Side-chain recognition between a minibinder and microsporidian splicing factor 3A subunit 2

The surface covered by this 65-residue minibinder lay along the edge of a β-sheet in spliceosome-associated protein 62 (splicing factor 3A subunit 2) from Microsporidia. It offered backbone groups for strand pairing, aliphatic and aromatic side chains, and flanking loops rich in glutamate. All structures and outcomes here were computed, and the rankings reflect predictions about the interface, not measurements of affinity.

Target sequence: MGGRGGSKTGNAHTASEIKKHKKERSRQLLLEAYGLMDDPSLSRDSTGKYVCLLCKTKHLTEMSYVKHREGKKHKEASSAKEENQRSIPSYSVRSLVEGGRRGHGIVVNYELAEEMPQYRFVNSLEQNVEEYDESFRYLVFVCRPYENIGFKFENKEIDELSIYEDVDEETGTYTLHFYFLEAGP

Starting binder sequence: MKFKIKLVKKEGHYYQFTVDGKRAYYIDHVEGGIEPIIFFSNLLKYSAEDRIEIHKEMKRIVEAQ

Predicted starting complex, target first:
Amino acid sequence: MGGRGGSKTGNAHTASEIKKHKKERSRQLLLEAYGLMDDPSLSRDSTGKYVCLLCKTKHLTEMSYVKHREGKKHKEASSAKEENQRSIPSYSVRSLVEGGRRGHGIVVNYELAEEMPQYRFVNSLEQNVEEYDESFRYLVFVCRPYENIGFKFENKEIDELSIYEDVDEETGTYTLHFYFLEAGP
Amino acid sequence: MKFKIKLVKKEGHYYQFTVDGKRAYYIDHVEGGIEPIIFFSNLLKYSAEDRIEIHKEMKRIVEAQ
């Protein structure tokens, strides 16, 4: 008959493991920051108040601003301005081989960058673009004013010591190379 | 369909769509076991489940080309 009172202990264990993993990666900021870091309407005035540049409203706290952003006034104004959408960065990818190890080399062109480009490795539970598939992992690049671009690849252990990152500030070229821990195919 | 998803044009590996009148892209490019994906800011107003459905539909449309 009714299977309503499911076991929360089993779910809590699984949720606890996922929550711990997300905390270890310091990725709670990633989820919240996408809402705030990617928000072109948010600014601060000289008194430290949060200002919506789109609606011309002022807010004492970020929570008040977030509530405003979810409101009808902001959404209607936002839809009128989205014709001015962010640029998509161009990129190139290549396979790398060194001493029998395989890896990926990625170049993203941020010619019009307004900030230093950043990267972040993201597992499939942390992304909200496609269905969860633990066999894949993502490398996400962030650089205002561009849209975020991710690179999906097989979920193998990465050699953290092999990560090479280079920023050519004159050209806006952002380069990231890495290798997997395992040898060869 | 819950969303109005229209293919607008193809430029190289980029497929330009509109989703309820808002611009979105799908990249059909797999090279060396790596596939690029755009995380669209103008789709953040949709739920995670809706964003996944939108991406799935864009992929279906591209694969039918």

The binder's fifth strand paired with the target, the backbones of E35, I37 and F39 hydrogen-bonding to target K152, G150 and N148, respectively. Its helix rested against the target loop from N128 to E131. Each trial was compared with the reference, the best design so far, initially this starting binder.

In trial 1, F39Y left predicted affinity essentially unchanged. The tyrosine kept the fifth strand's backbone bond to target N148 and the same packing against V129, V140 and N148 through G150. Its hydroxyl brought no evident benefit, and the reference stood.

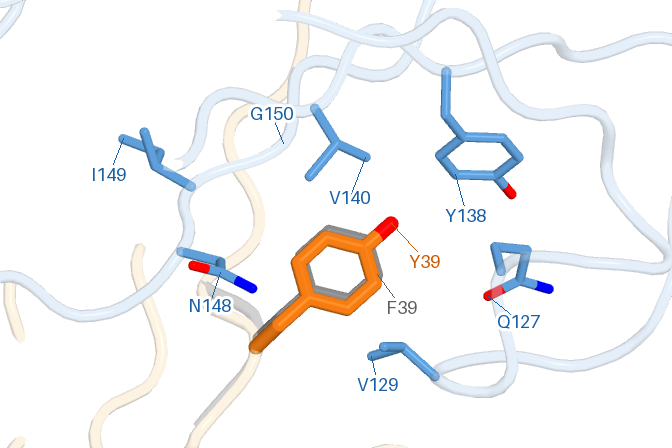
F39Y near target V129, V140 and N148, with the old side chain gray, the new one orange and target residues blue. Only one of the repeated predictions is pictured each time, with dashes for its possible hydrogen bonds; only those that persist from model to model count as bonds in the text.

With I34V in trial 2, the binder was predicted to bind more tightly. On the fifth strand, isoleucine had touched target V93, H104, I106 and F151; valine kept all but I106, while binder F40 gained contact with target E147. The shorter branched side chain may have fitted this largely nonpolar patch more comfortably. This design became the reference.

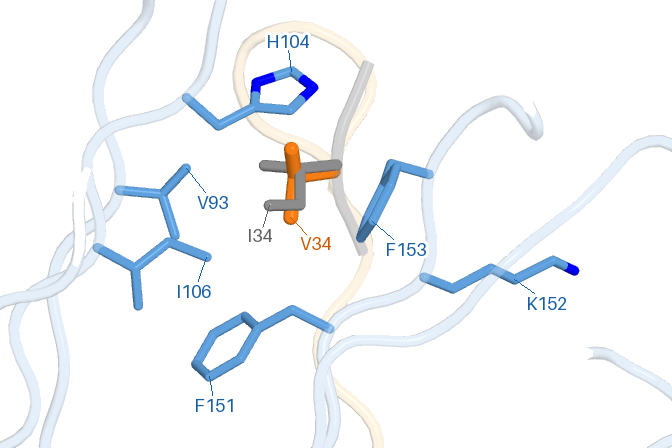
I34V beside target V93, H104, I106 and F151.

Trial 3, E31R, was level with the reference by the score and was not kept. Glutamate on the fourth strand had rested against target V93, which arginine only grazed. A nonpolar neighbor offers neither charge a partner, which may explain the indifference.

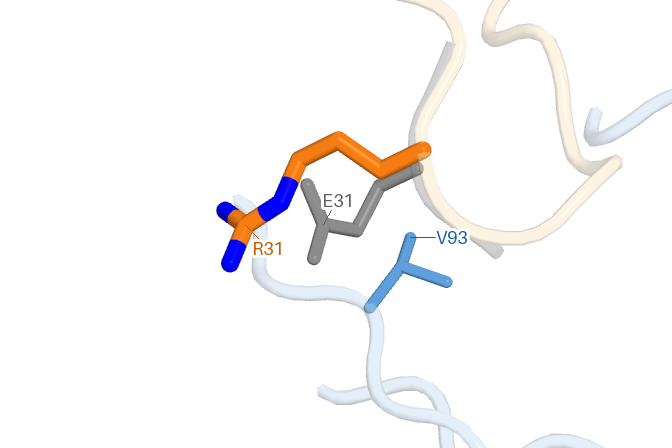
E31R next to target V93.

Trial 4, R23P+V34A+I52E, was far less likely to bind, by the model. No reliable placement of the binder emerged, so new contacts could not be read. Alanine may have underfilled the patch at target V93 and F151, proline may have disrupted the third strand, and glutamate on the helix may have repelled target E130 and E131, where I52 had packed. These effects could not be separated.

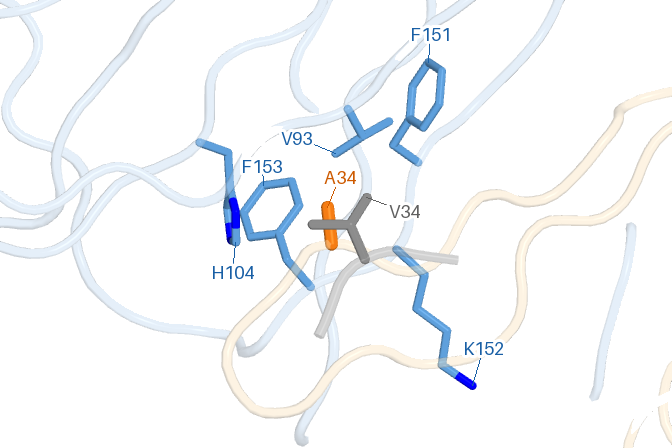
V34A with target V93, H104 and F151.

R23E alone, in trial 5, made little difference to predicted binding. The third-strand arginine had merely brushed target R86, and glutamate found no lasting partner, suggesting that charge mattered little here. The reference kept R23.

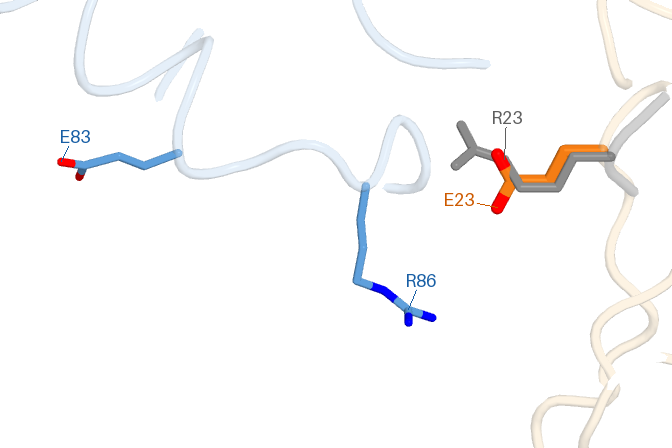
R23E near target E83 and R86.

Predicted affinity fell with R51Y in trial 6. On the helix, arginine had lightly touched target N128 and V129, whereas tyrosine settled against N128. Binder Y14 and R23 gained contacts, but F39, F40 and S41 lost packing against target I149, E147 and R86, respectively. Accommodating the ring may have shifted the binder at the expense of these contacts.

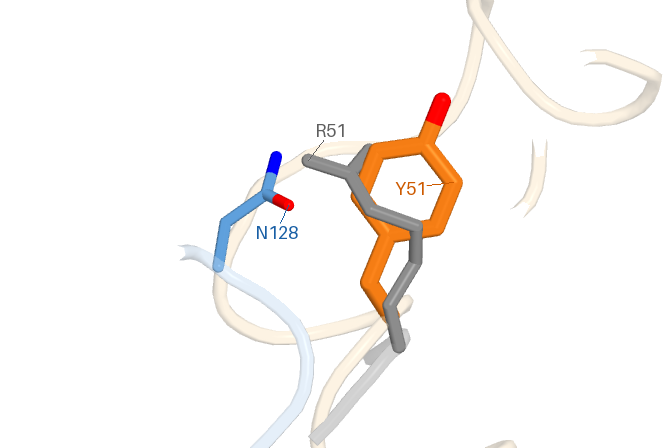
R51Y beside target N128.

In trial 7, P36W was predicted to bind much more weakly. Proline in the pairing strand had nestled against target Y91 and F151, but tryptophan only skimmed G150, F151 and K152. Despite some gains elsewhere, binder I38 lost its packing against target E147, and S41 lost a hydrogen bond to it. The indole was probably too large for the site.

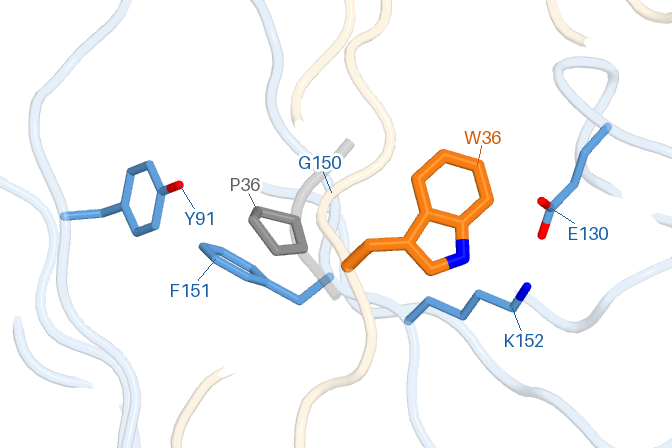
P36W among target Y91, G150, F151 and K152.

E31L, in trial 8, left predicted affinity about where it was. Leucine retained the contact with target V93 and reached Y91, while binder I37 lost contact with target Y138. The added hydrophobic packing brought no net advantage, and E31 stayed.

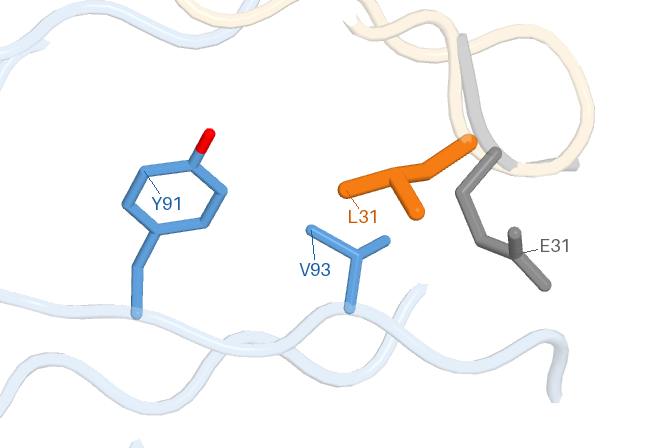
E31L with target Y91 and V93.

Trial 9, Y14F+R23A+R51K, was inferior by the score. On the second strand, position 14 exchanged a glancing contact with target Y91 for packing against I88. Binder A23 had no stable partner, and K51 stayed as marginal as the arginine. Binder F40 and S41 lost packing against target E147 and R86, a possible cost that could not be assigned to one substitution.

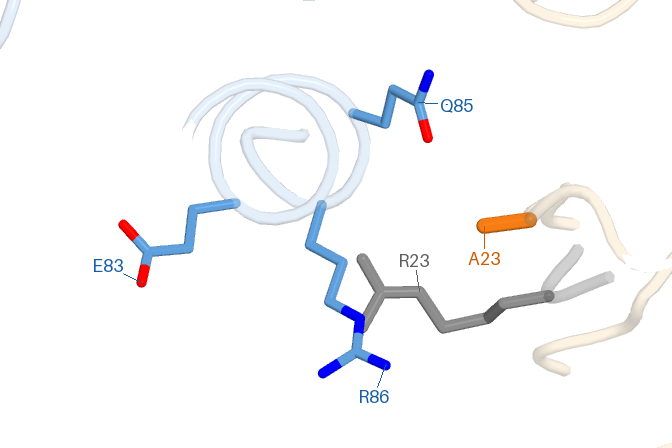
R23A near target E83, Q85 and R86.

Predicted affinity fell steeply in trial 10 with F39W+I52L+H55S. Tryptophan kept the backbone bond and reached target Q127 and Y138, but left I149. Binder I52 had spanned target N128 through E131, whereas leucine met only E130. Serine replaced histidine's packing against target V129 with a hydrogen bond to its backbone. Crowding at position 39, a looser helix contact, or both could have been responsible.

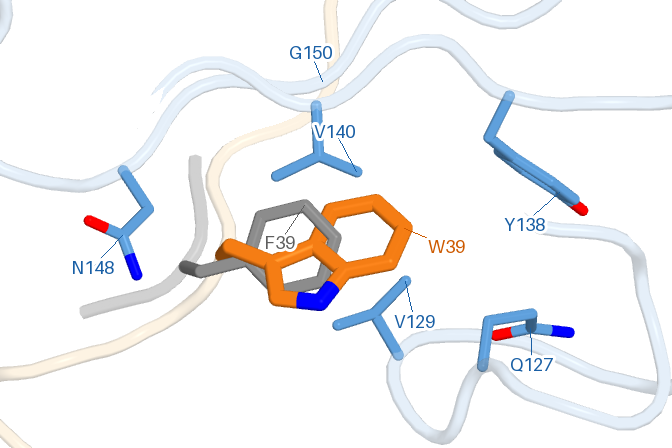
F39W near target Q127, V129, Y138 and V140, with the old binder superposed on the new pose.

Trial 11, F39H+I52F+K56A, was much less likely to bind, by the model. Histidine hydrogen-bonded to target N128 but gave up packing against V140 and N148 through G150. Binder F52 covered the same loop residues as isoleucine, while A56 lacked lysine's salt bridge to target E131. A polar ring in a nonpolar site and the missing ion pair were both plausible costs.

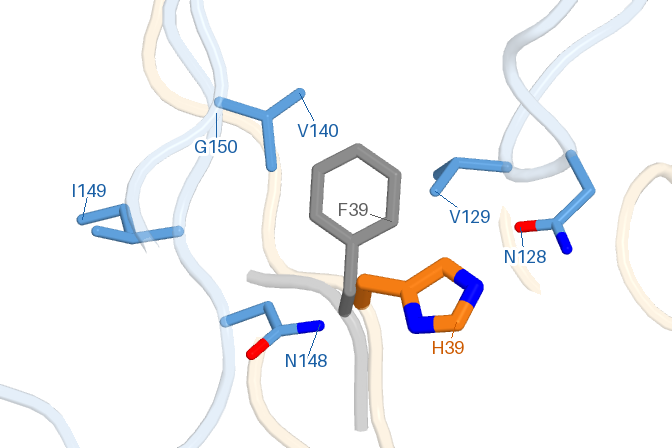
F39H among target N128, V129, V140 and N148.

In trial 12, Y14L+Q16E+P36A raised predicted affinity. Leucine lay against target I88, where tyrosine had only brushed Y91, and second-strand position 16 remained out of steady contact. Alanine kept proline's contacts with target Y91 and F151, and binder H29 gained packing and a hydrogen bond with Y91. Alanine may have suited the paired strand better than conformationally restricted proline, though this trial alone could not show it. All three substitutions entered the reference.

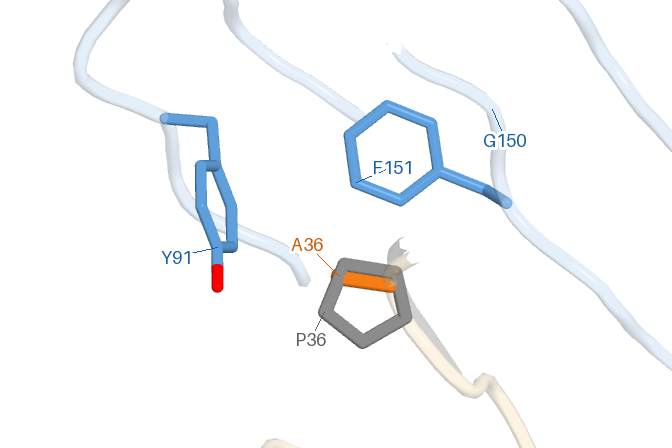
P36A beside target Y91, G150 and F151.

Trial 13, I27Y+E35R+A36L, was predicted to bind far more weakly. Binder E35 had formed a salt bridge with target K152; arginine kept the backbone bond but put like charges together. Leucine extended to target I149, and Y27 on the third strand engaged target Y91 as binder H29 lost its hold there. Repulsion and crowding around Y91 were both reasonable explanations.

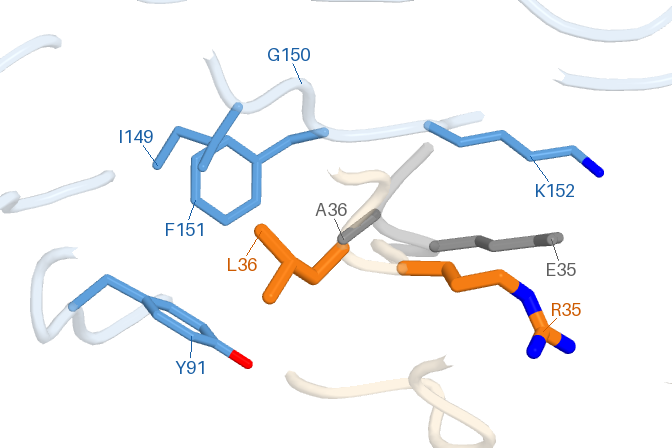
E35R+A36L with target Y91, I149, F151 and K152.

Trial 14 restored proline with A36P, and predicted affinity fell. Position 36 still touched target Y91 and F151, but binder H29 lost Y91 and L14 lost target I88. This isolated alanine's advantage in this background, which perhaps lay in letting neighboring strands settle onto the target. A36 was retained.

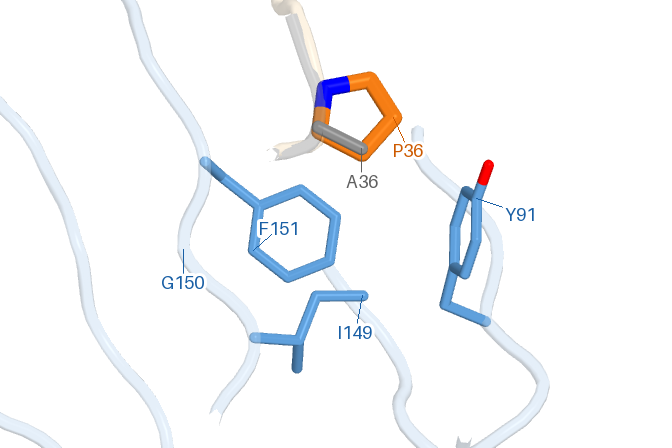
A36P near target Y91, I149 and F151.

F40N, in trial 15, was superior by the score and became the reference. In the loop after the pairing strand, both side chains made only marginal contact with target E147, and binder F39 lost a contact with target Q127. The contacts did not explain the gain, although a polar residue may suit such a loop better than an underused aromatic ring.

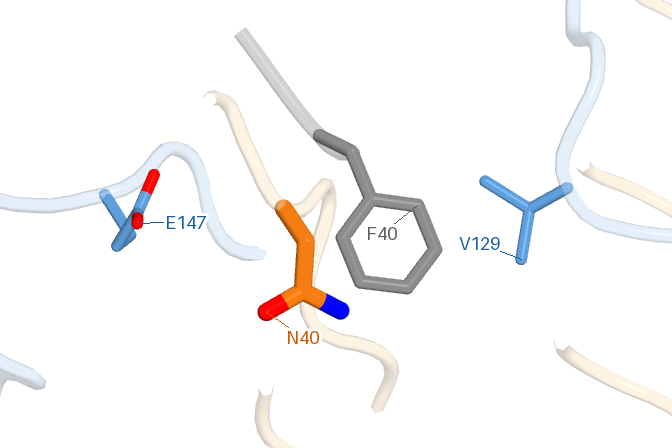
F40N with target V129 and E147.

Trial 16, E31M+I38F+N42R, was less likely to bind, by the model. Methionine spread over target Y91, V93 and F151, F38 kept isoleucine's partners I88, E147 and I149, and the loop residue R42 just reached target E83. Binder I37 lost contact with target Y138. The larger ring beside I37 may have disturbed the strand, but its effect was not isolated.

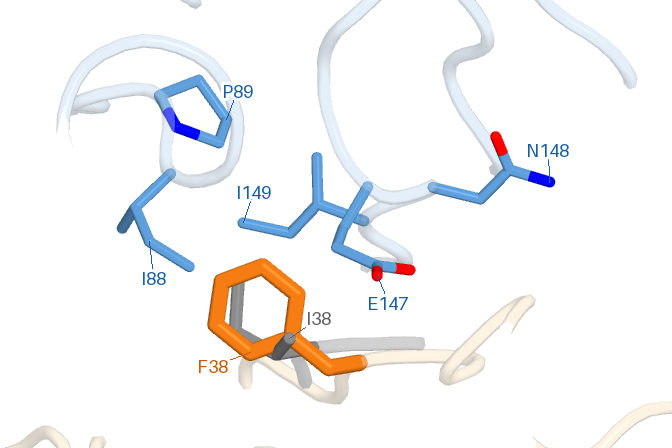
I38F among target I88, E147 and I149.

In trial 17, L14M was about equal to the reference by the score. Both side chains rested against target I88, suggesting that either flexible nonpolar group served. Leucine stayed.

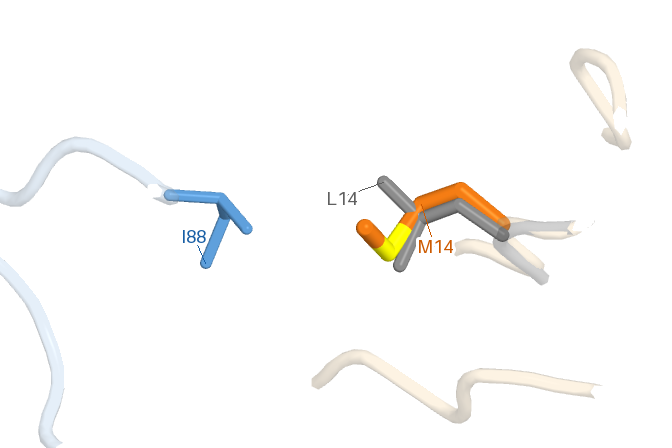
L14M beside target I88.

F39L, in trial 18, produced no clear change in predicted affinity and was not adopted. Leucine kept the backbone bond and the packing against target V140 and N148, while losing V129, I149 and G150. An aromatic ring was apparently dispensable here.

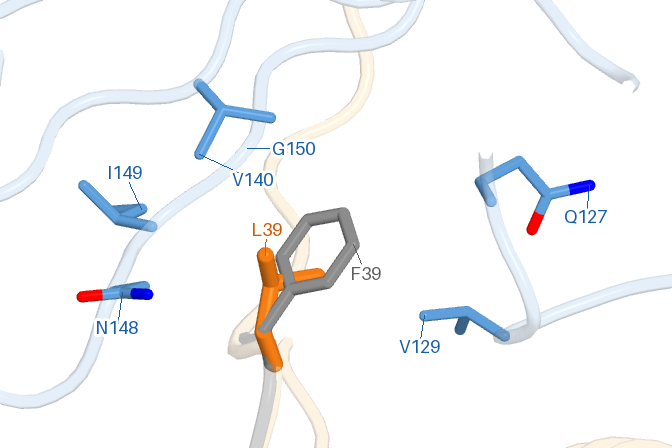
F39L near target V129, V140 and N148.

The best design overall was that of trial 15, carrying Y14L+Q16E+I34V+P36A+F40N. It was predicted to bind far more tightly than the start, with a confidently modelled interface.

Final binder sequence: MKFKIKLVKKEGHLYEFTVDGKRAYYIDHVEGGVEAIIFNSNLLKYSAEDRIEIHKEMKRIVEAQ

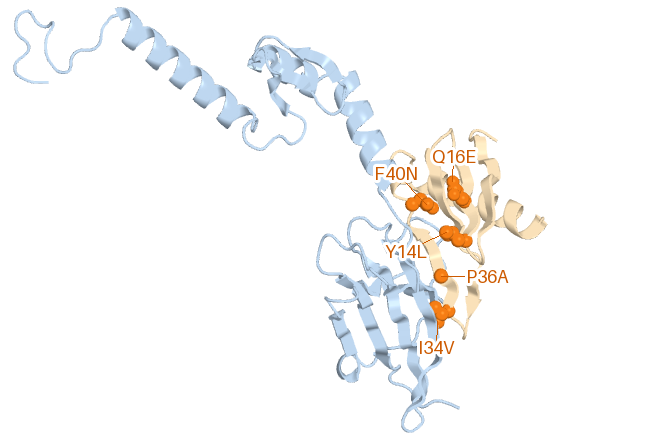
The final complex, with the target pale blue, the binder pale orange and side chains that differ from the start as orange spheres.

The predictions favored an interface carried by binder residues 34 to 39, paired with the target's sheet edge and fitted closely in size. Valine was preferred to isoleucine at 34, and alanine to proline at 36. The best design retained glutamate at 35 opposite target K152, and isoleucines at 37 and 38. Position 39 accepted phenylalanine, tyrosine or leucine. Around this strand, binder H29 engaged target Y91, leucine or methionine at 14 covered target I88, and I52, H55 and K56 held the target's acidic loop by packing and a salt bridge. Asparagine was favored over phenylalanine at 40, while 23 and 31 tolerated charge reversal.

The predictions disfavored tryptophan at binder position 36 and tyrosine at 51. Less certainly, because they appeared only in combinations, they argued against positive charge at 35, added bulk at 38, histidine or tryptophan at 39, and giving up I52 or K56. Additional contacts alone were a poor guide to predicted affinity on this surface.